Researcher: The target is a polymerase beta nucleotidyltransferase domain-containing protein from Candidatus Gottesmanbacteria.

Target sequence: MVPISQEKIHDLCKKNDIAFLGVFGSAARDEYKGDSDVDLLVRYARPKGLFEHSGVALAFESLFGRKVDLVTDGALSKYIRTNVYRDLKPLYGKLQS

Starting binder: MTLAEVDAEIQRLAEEFYKKFADSDDIAGLKRDGAEVLKKGGALVAPHPALKKDFAIFRYFFPKRVERMVNAIRKANQ

Predicted complex (target, then binder):
């Protein structure tokens, strides 16, 4: 588990209209390999533009102190989609809309 | 184009890119079209200094996403 306060995650998600945030990949499996990126799946409560989404990703990089790969469902390729949902651990909100 | 129209057009370019490659194994196409999104996005932003910072942030993240998509295809084909 990334050692970040649940309160800080909650505040950032609330400020950015996030309905769900989850971690997947090596961070979800506690298999950190030094400088591995933190893989995050996000679902917004309200539509976000591409620039707004990129700004949110940068905010999470600042919060975690690590590189972040912040993806929406639309950005998931077939090659990772099943693995993402299998490994997903919620950090904020619920996966159901 | 207005600022809102530029923002919307870059969004459209990226969404088309993700849709095209969601079920694709075409690595060369991924790299080519990923570079084209950045090239077209940069051209759209160039007349609009107010978008310079926003595009720079997008340019920081988008190539990493493309590289992740490429690497996922490579791993699947091993």
């Amino acid at each position: 588990m990334v050692p970040i306060s649940q309160e800080k995650i909650h505040d950032l998600c609330k400020k950015n209209d996030i309905a769900f945030l989850g971690v997947f990949g090596s961070a979800a499996r506690d298999e950190y390999k030094g400088d591995s990126d933190v893989d995050l799946l996000v679902r917004y409560a309200r539509p976000k533009g591409l620039f707004e989404h990129s700004g949110v990703a940068l905010a999470f990089e600042s919060l975690f102190g690590r590189k972040v790969d912040l993806v929406t469902d639309g950005a998931l390729s077939k090659y990772i989609r099943t693995n993402v949902y299998r490994d997903l651990k919620p950090l904020y909100g619920k996966l159901q809309s | 184009m207005t600022l809102a129209e530029v923002d919307a057009e870059i969004q459209r370019l990226a969404e088309e890119f993700y849709k095209k490659f969601a079920d694709s194994d075409d690595i060369a196409g991924l790299k080519r079209d990923g570079a084209e999104v950045l090239k077209k996005g940069g051209a759209l932003v160039a007349p609009h200094p107010a978008l310079k910072k926003d595009f720079a942030i997008f340019r920081y993240f988008f190539p990493k996403r493309v590289e992740r998509m490429v690497n996922a295809i490579r791993k699947a084909n091993q």

Modeller: Every structure and outcome here is a computed prediction, not a measurement.

Researcher: The first mutant changes binder phenylalanine 61 to leucine, in helix 3. The ring lies against target Ser54, Ala57, Leu58 and Glu61. Does this undermine the starting design's predicted binding?

Modeller: Yes, it undermines it. Leucine keeps only Ser54, and is probably too small to cover this stretch of target helix. The starting design remains the parent, the best so far.

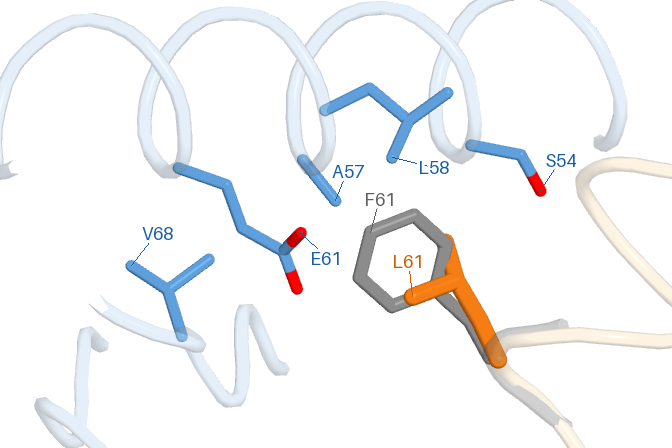
Binder phenylalanine 61 to leucine near target Ser54, Ala57, Leu58 and Glu61, with the old side chain gray, the new one orange and target residues blue. These views use one predicted model apiece and draw its polar contacts as dashes; the discussion ignores those that don't recur across predictions.

Researcher: Binder Arg68, in helix 3, forms salt bridges with target Asp37, Asp39 and Asp69. How does arginine 68 to asparagine fare against the parent?

Modeller: About equally in the prediction, so the parent stays. The salt bridges give way to a hydrogen bond with target Asp69, which suggests that arginine's charge pairing brings little net benefit.

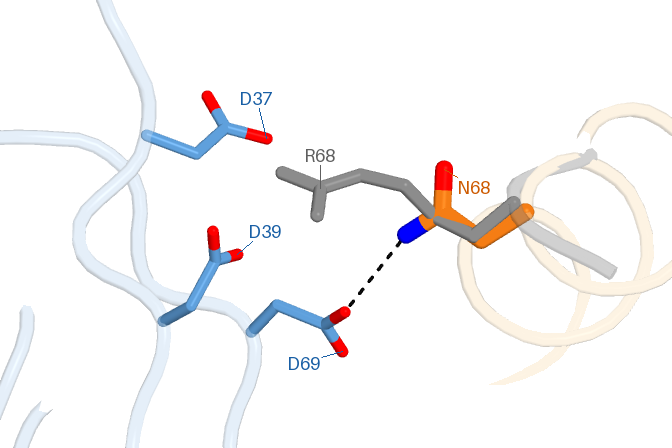
Binder arginine 68 to asparagine, with target Asp37, Asp39 and Asp69.

Researcher: Binder Lys39, in helix 2, has no steady contact with the target. After lysine 39 to arginine, is the binder predicted to attach better?

Modeller: No, about as before, and the edit is dropped. Arginine finds no lasting partner either, as expected for a like-charged swap away from the interface.

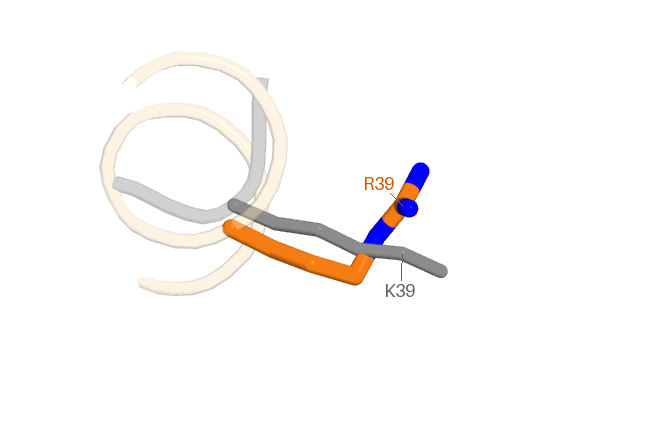
Binder lysine 39 to arginine, with no target residue close enough to draw.

Researcher: Binder Asp25 sits in a loop and only grazes target Tyr79. Does aspartate 25 to isoleucine undermine the parent?

Modeller: Yes, the predicted loss is large, and the mutant has no reliable placement on the target. Such a faint contact doesn't explain that. Aspartate may help shape the binder's loop in a way a branched, oily residue cannot.

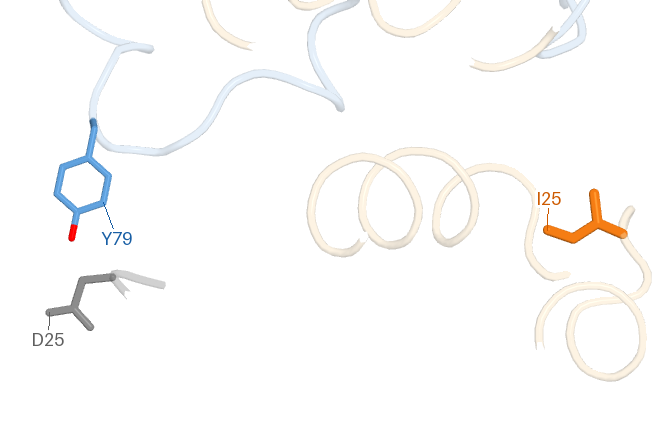
Binder aspartate 25 to isoleucine near target Tyr79, with the mutant laid onto the parent's pose.

Researcher: Binder Arg65, in helix 3, pairs with target Asp69 and rests on Val71. How does arginine 65 to methionine fare?

Modeller: It is predicted to fare about equally and is not kept. Methionine touches target Val71 and Ala75, while binder Arg68 gains target Phe24 and Ile80, and binder Asp25 settles against Tyr79. The added packing may offset the lost salt bridge.

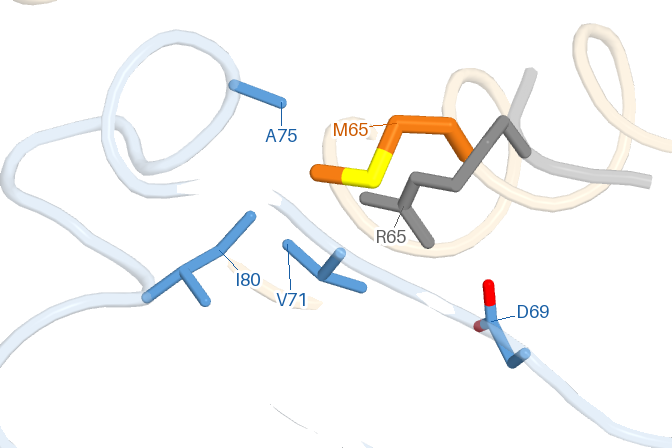
Binder arginine 65 to methionine, with target Asp69, Val71, Ala75 and Ile80.

Researcher: Binder Ile57, in helix 3, touches target Ser54 and Leu58. Does isoleucine 57 to phenylalanine make it attach better?

Modeller: No, the model has it about as before, so isoleucine stays. The ring keeps target Ser54 and exchanges Leu58 for Ala57, apparently an even trade. Binder Asp7 also gains hydrogen bonds to the backbone of target Leu50 and Phe51, with no evident payoff.

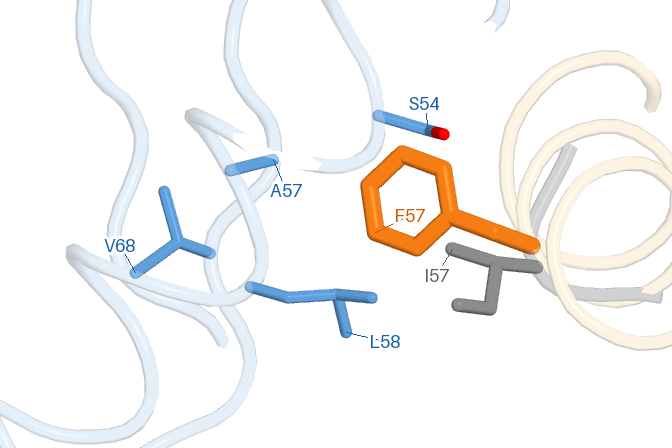
Binder isoleucine 57 to phenylalanine near target Ser54, Ala57 and Leu58, with the parent laid onto the new pose.

Researcher: Binder Ala14, in helix 1, lies against target Leu50. Does alanine 14 to valine undermine the parent?

Modeller: No, it builds on it in the prediction, and this mutant becomes the parent. Valine still meets target Leu50, and binder Tyr18 now also reaches target Gly74. The extra nonpolar bulk may seat helix 1 more snugly.

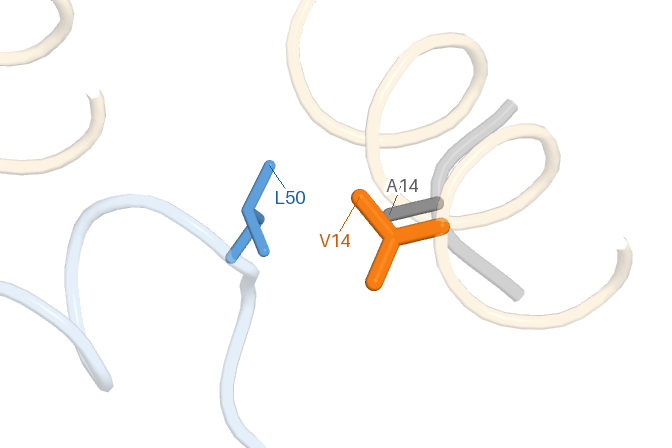
Binder alanine 14 to valine, with target Leu50.

Researcher: In this parent, binder Asp25 still just brushes target Tyr79. How does aspartate 25 to threonine fare?

Modeller: It is predicted to fare worse and is dropped. Threonine is just as marginal a contact, and binder Asp23 even gains a backbone hydrogen bond to target Tyr79, so contacts don't explain it. Threonine and isoleucine both remove the charge and branch close to the backbone, and either feature might disturb the loop.

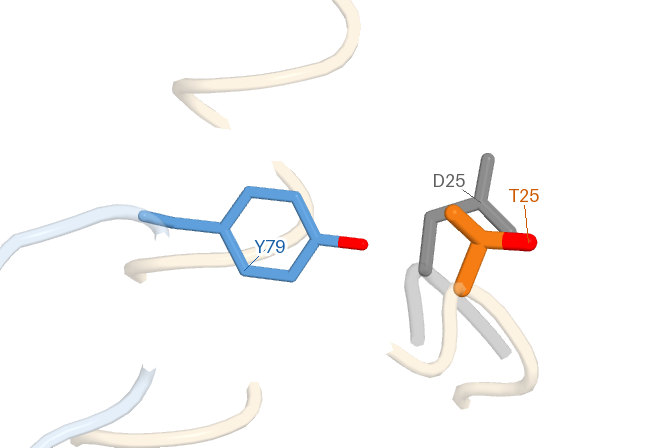
Binder aspartate 25 to threonine, with target Tyr79.

Researcher: Binder Tyr18, in helix 1, covers target Gly74 and Ala75. After tyrosine 18 to phenylalanine, does the binder attach better?

Modeller: No, it is expected to attach less well, so tyrosine stays. Phenylalanine retains target Ala75 but loses Gly74. The hydroxyl is the only difference, so its extra reach or polarity seems to matter.

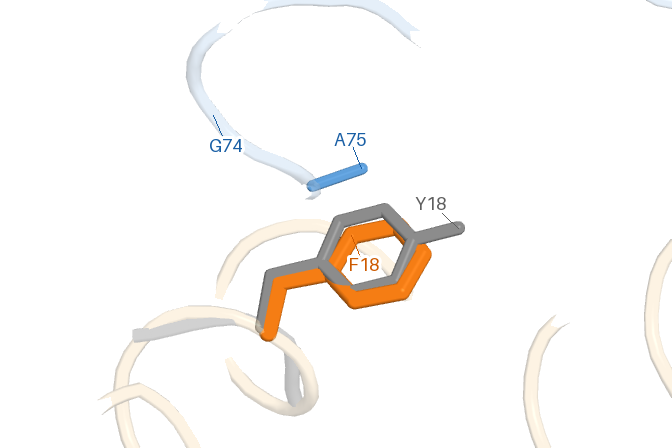
Binder tyrosine 18 to phenylalanine, with target Gly74 and Ala75.

Researcher: Binder Phe61 still spans target Ser54, Ala57, Leu58 and Glu61. Does phenylalanine 61 to methionine undermine the parent?

Modeller: Yes, severely, according to the prediction. Methionine reaches only target Ala57. It is hydrophobic, but a thin, flexible chain probably cannot replace a broad ring.

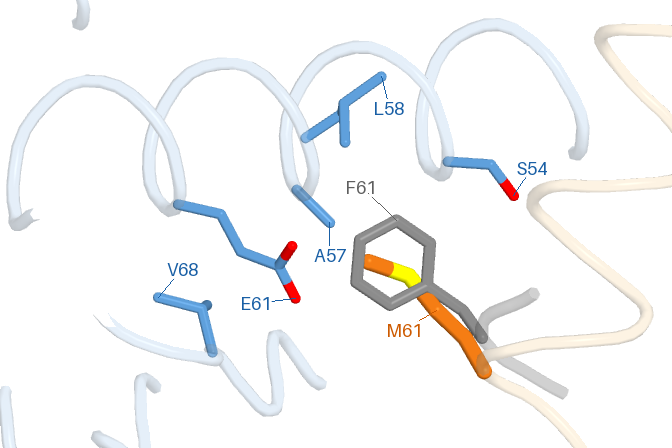
Binder phenylalanine 61 to methionine, with target Ser54, Ala57, Leu58 and Glu61.

Researcher: How does tyrosine 18 to valine fare, replacing the binder's ring over target Gly74 and Ala75?

Modeller: It fares worse in the model and is set aside. Valine hardly reaches target Ala75. Binder Val14 loses target Leu50, and binder Ala22 and Asp23 lose contacts with target Lys78. New contacts elsewhere, including a salt bridge from binder Lys64 to target Asp37, don't compensate. Again, tyrosine's reach seems important.

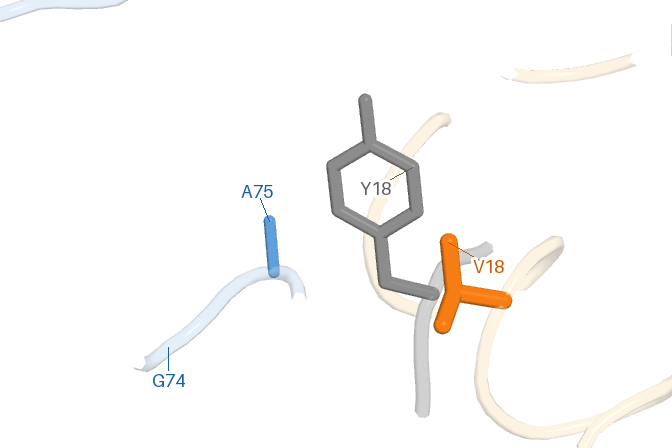
Binder tyrosine 18 to valine, with target Gly74 and Ala75.

Researcher: Phenylalanine 61 to histidine puts a different binder ring against target Ser54, Ala57, Leu58 and Glu61. Does it attach better?

Modeller: No, it is predicted to attach far less well. Histidine touches only target Ala57, while binder Phe58 loses target Phe51 and binder Tyr60 loses target Glu61. Taken with leucine and methionine, this suggests the site needs a ring that is both large and nonpolar, so phenylalanine stays.

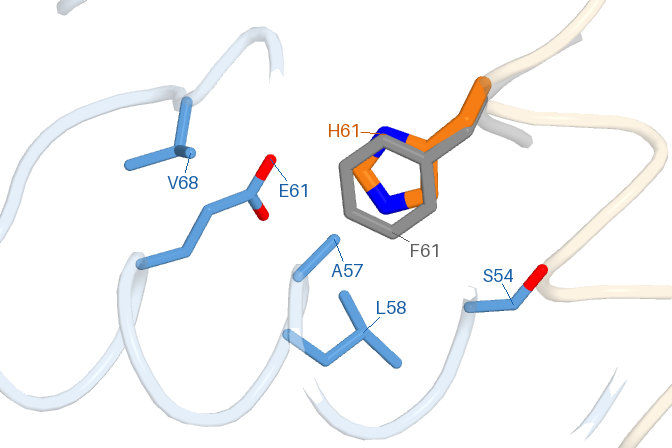
Binder phenylalanine 61 to histidine, with target Ser54, Ala57, Leu58 and Glu61.

Researcher: Binder Asp54, in helix 3, sits against target Phe51. Does aspartate 54 to tryptophan undermine the parent?

Modeller: Yes, predicted binding weakens, and the parent stays. Tryptophan touches target Phe51, but binder Phe55 and Phe58 both lose it. The bulky ring probably crowds a cluster that already fits.

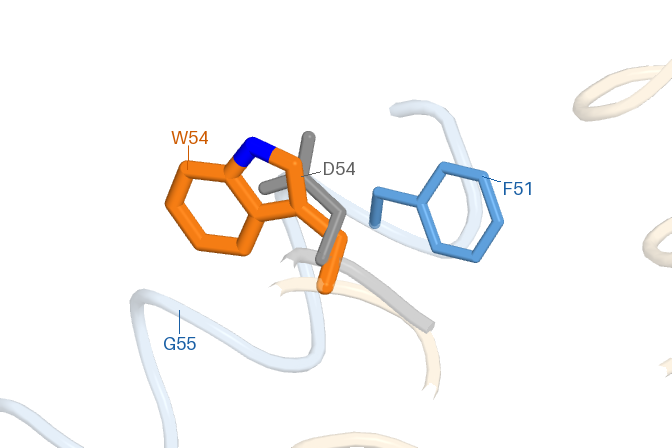
Binder aspartate 54 to tryptophan, with target Phe51 and Gly55.

Researcher: Binder Arg68 still bridges to target Asp37, Asp39 and Asp69. How does arginine 68 to lysine fare?

Modeller: It is predicted to fare better and becomes the parent. Lysine keeps the salt bridges to target Asp37 and Asp39 and lies against Asp37 and Asp69. Since neutral asparagine matched arginine earlier, charge alone is an unlikely explanation. The slimmer lysine may simply fit this acidic patch better.

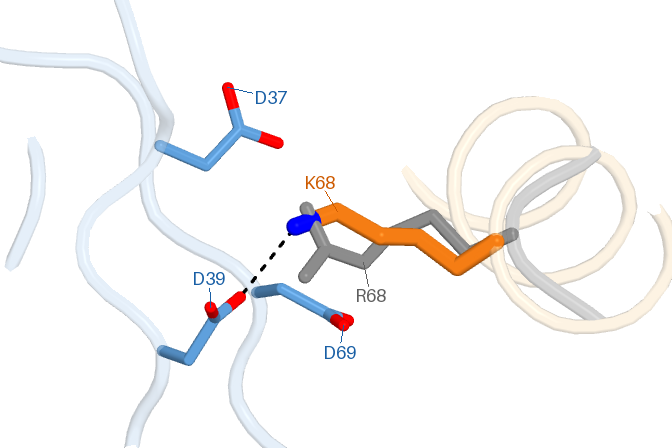
Binder arginine 68 to lysine, with target Asp37, Asp39 and Asp69.

Researcher: Binder Arg65 now rests on target Asp69 and Val71, with a salt bridge to Asp69 and a hydrogen bond to the Ala75 backbone. After arginine 65 to alanine, does the binder attach better?

Modeller: No, the modelled attachment is much weaker, so arginine stays. Alanine scarcely meets target Asp69. Despite some new contacts elsewhere, hydrogen bonds from binder Asp7, Asp23 and Ser24 to target Leu50, Lys78 and Tyr79, respectively, disappear. Methionine was tolerated in an earlier parent, so length probably matters more here than charge.

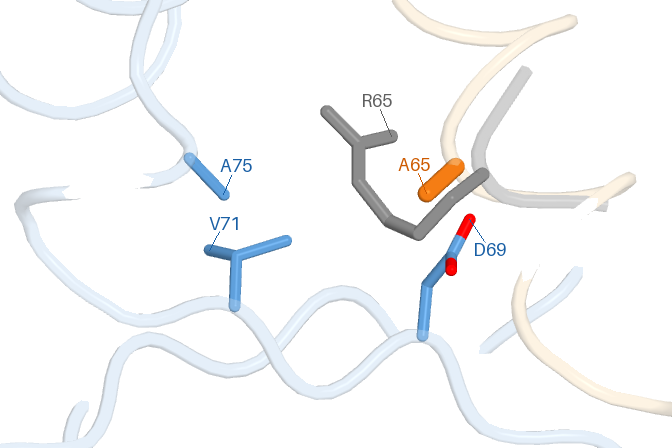
Binder arginine 65 to alanine, with target Asp69, Val71 and Ala75.

Researcher: Binder Lys64, in helix 3, forms a salt bridge with target Glu61. Does lysine 64 to arginine undermine the parent?

Modeller: No, it is predicted to build on it, and the edit is kept. Arginine holds that salt bridge, lies along target Lys67 and hydrogen-bonds to the backbone of target Val68. Binder Asp7 also gains contacts with target Gly49, Leu50 and Phe51. Arginine's broad tip, rich in hydrogen-bond donors, probably lets it serve both the acid and the backbone.

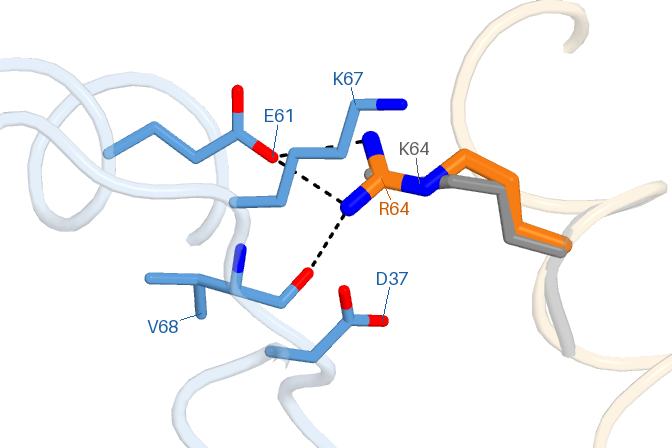
Binder lysine 64 to arginine, with target Asp37, Glu61, Lys67 and Val68.

Researcher: Which design is best overall?

Modeller: The one combining alanine 14 to valine, arginine 68 to lysine and lysine 64 to arginine. It is predicted to bind far better than the start, with a confidently modelled interface.

Final binder: MTLAEVDAEIQRLVEEFYKKFADSDDIAGLKRDGAEVLKKGGALVAPHPALKKDFAIFRYFFPRRVEKMVNAIRKANQ

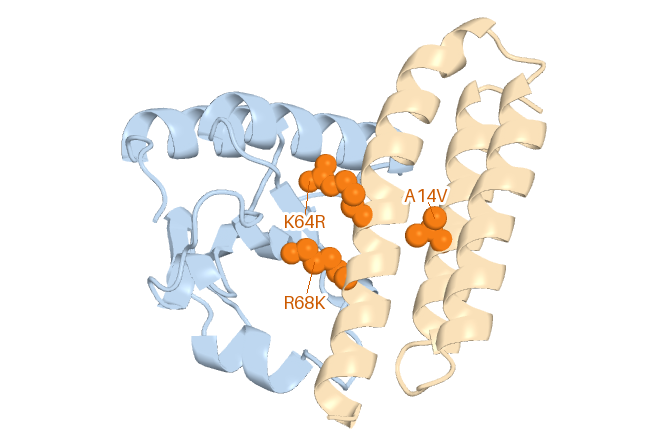
The whole final complex, with the target pale blue, the binder pale orange and the side chains that differ from the start as orange spheres.

Researcher: What does this target want from a binder?

Modeller: The predictions favor a close, largely nonpolar fit around target Leu50 and Phe51, supplied by binder Ile10, Leu51, Phe55 and Phe58, with Asp7 and Gln11 hydrogen-bonding to the nearby target backbone. Valine is preferred to alanine at binder position 14, though its Leu50 contact is not evident in the final model. Binder position 61 wants phenylalanine against the target helix, and position 18 wants tyrosine over target Gly74 and Ala75. Binder residues 22 to 24 hold target Lys78 and Tyr79 mainly through backbone hydrogen bonds, and binder Ile73 and Ala76 also meet Tyr79.

Facing the target's acids, the predictions favor arginine at binder position 64, a long side chain at 65 and lysine at 68. They argue against shrinking binder positions 18, 61 or 65, putting tryptophan at 54, or replacing Asp25 with a branched, uncharged residue, even though it hardly contacts the target.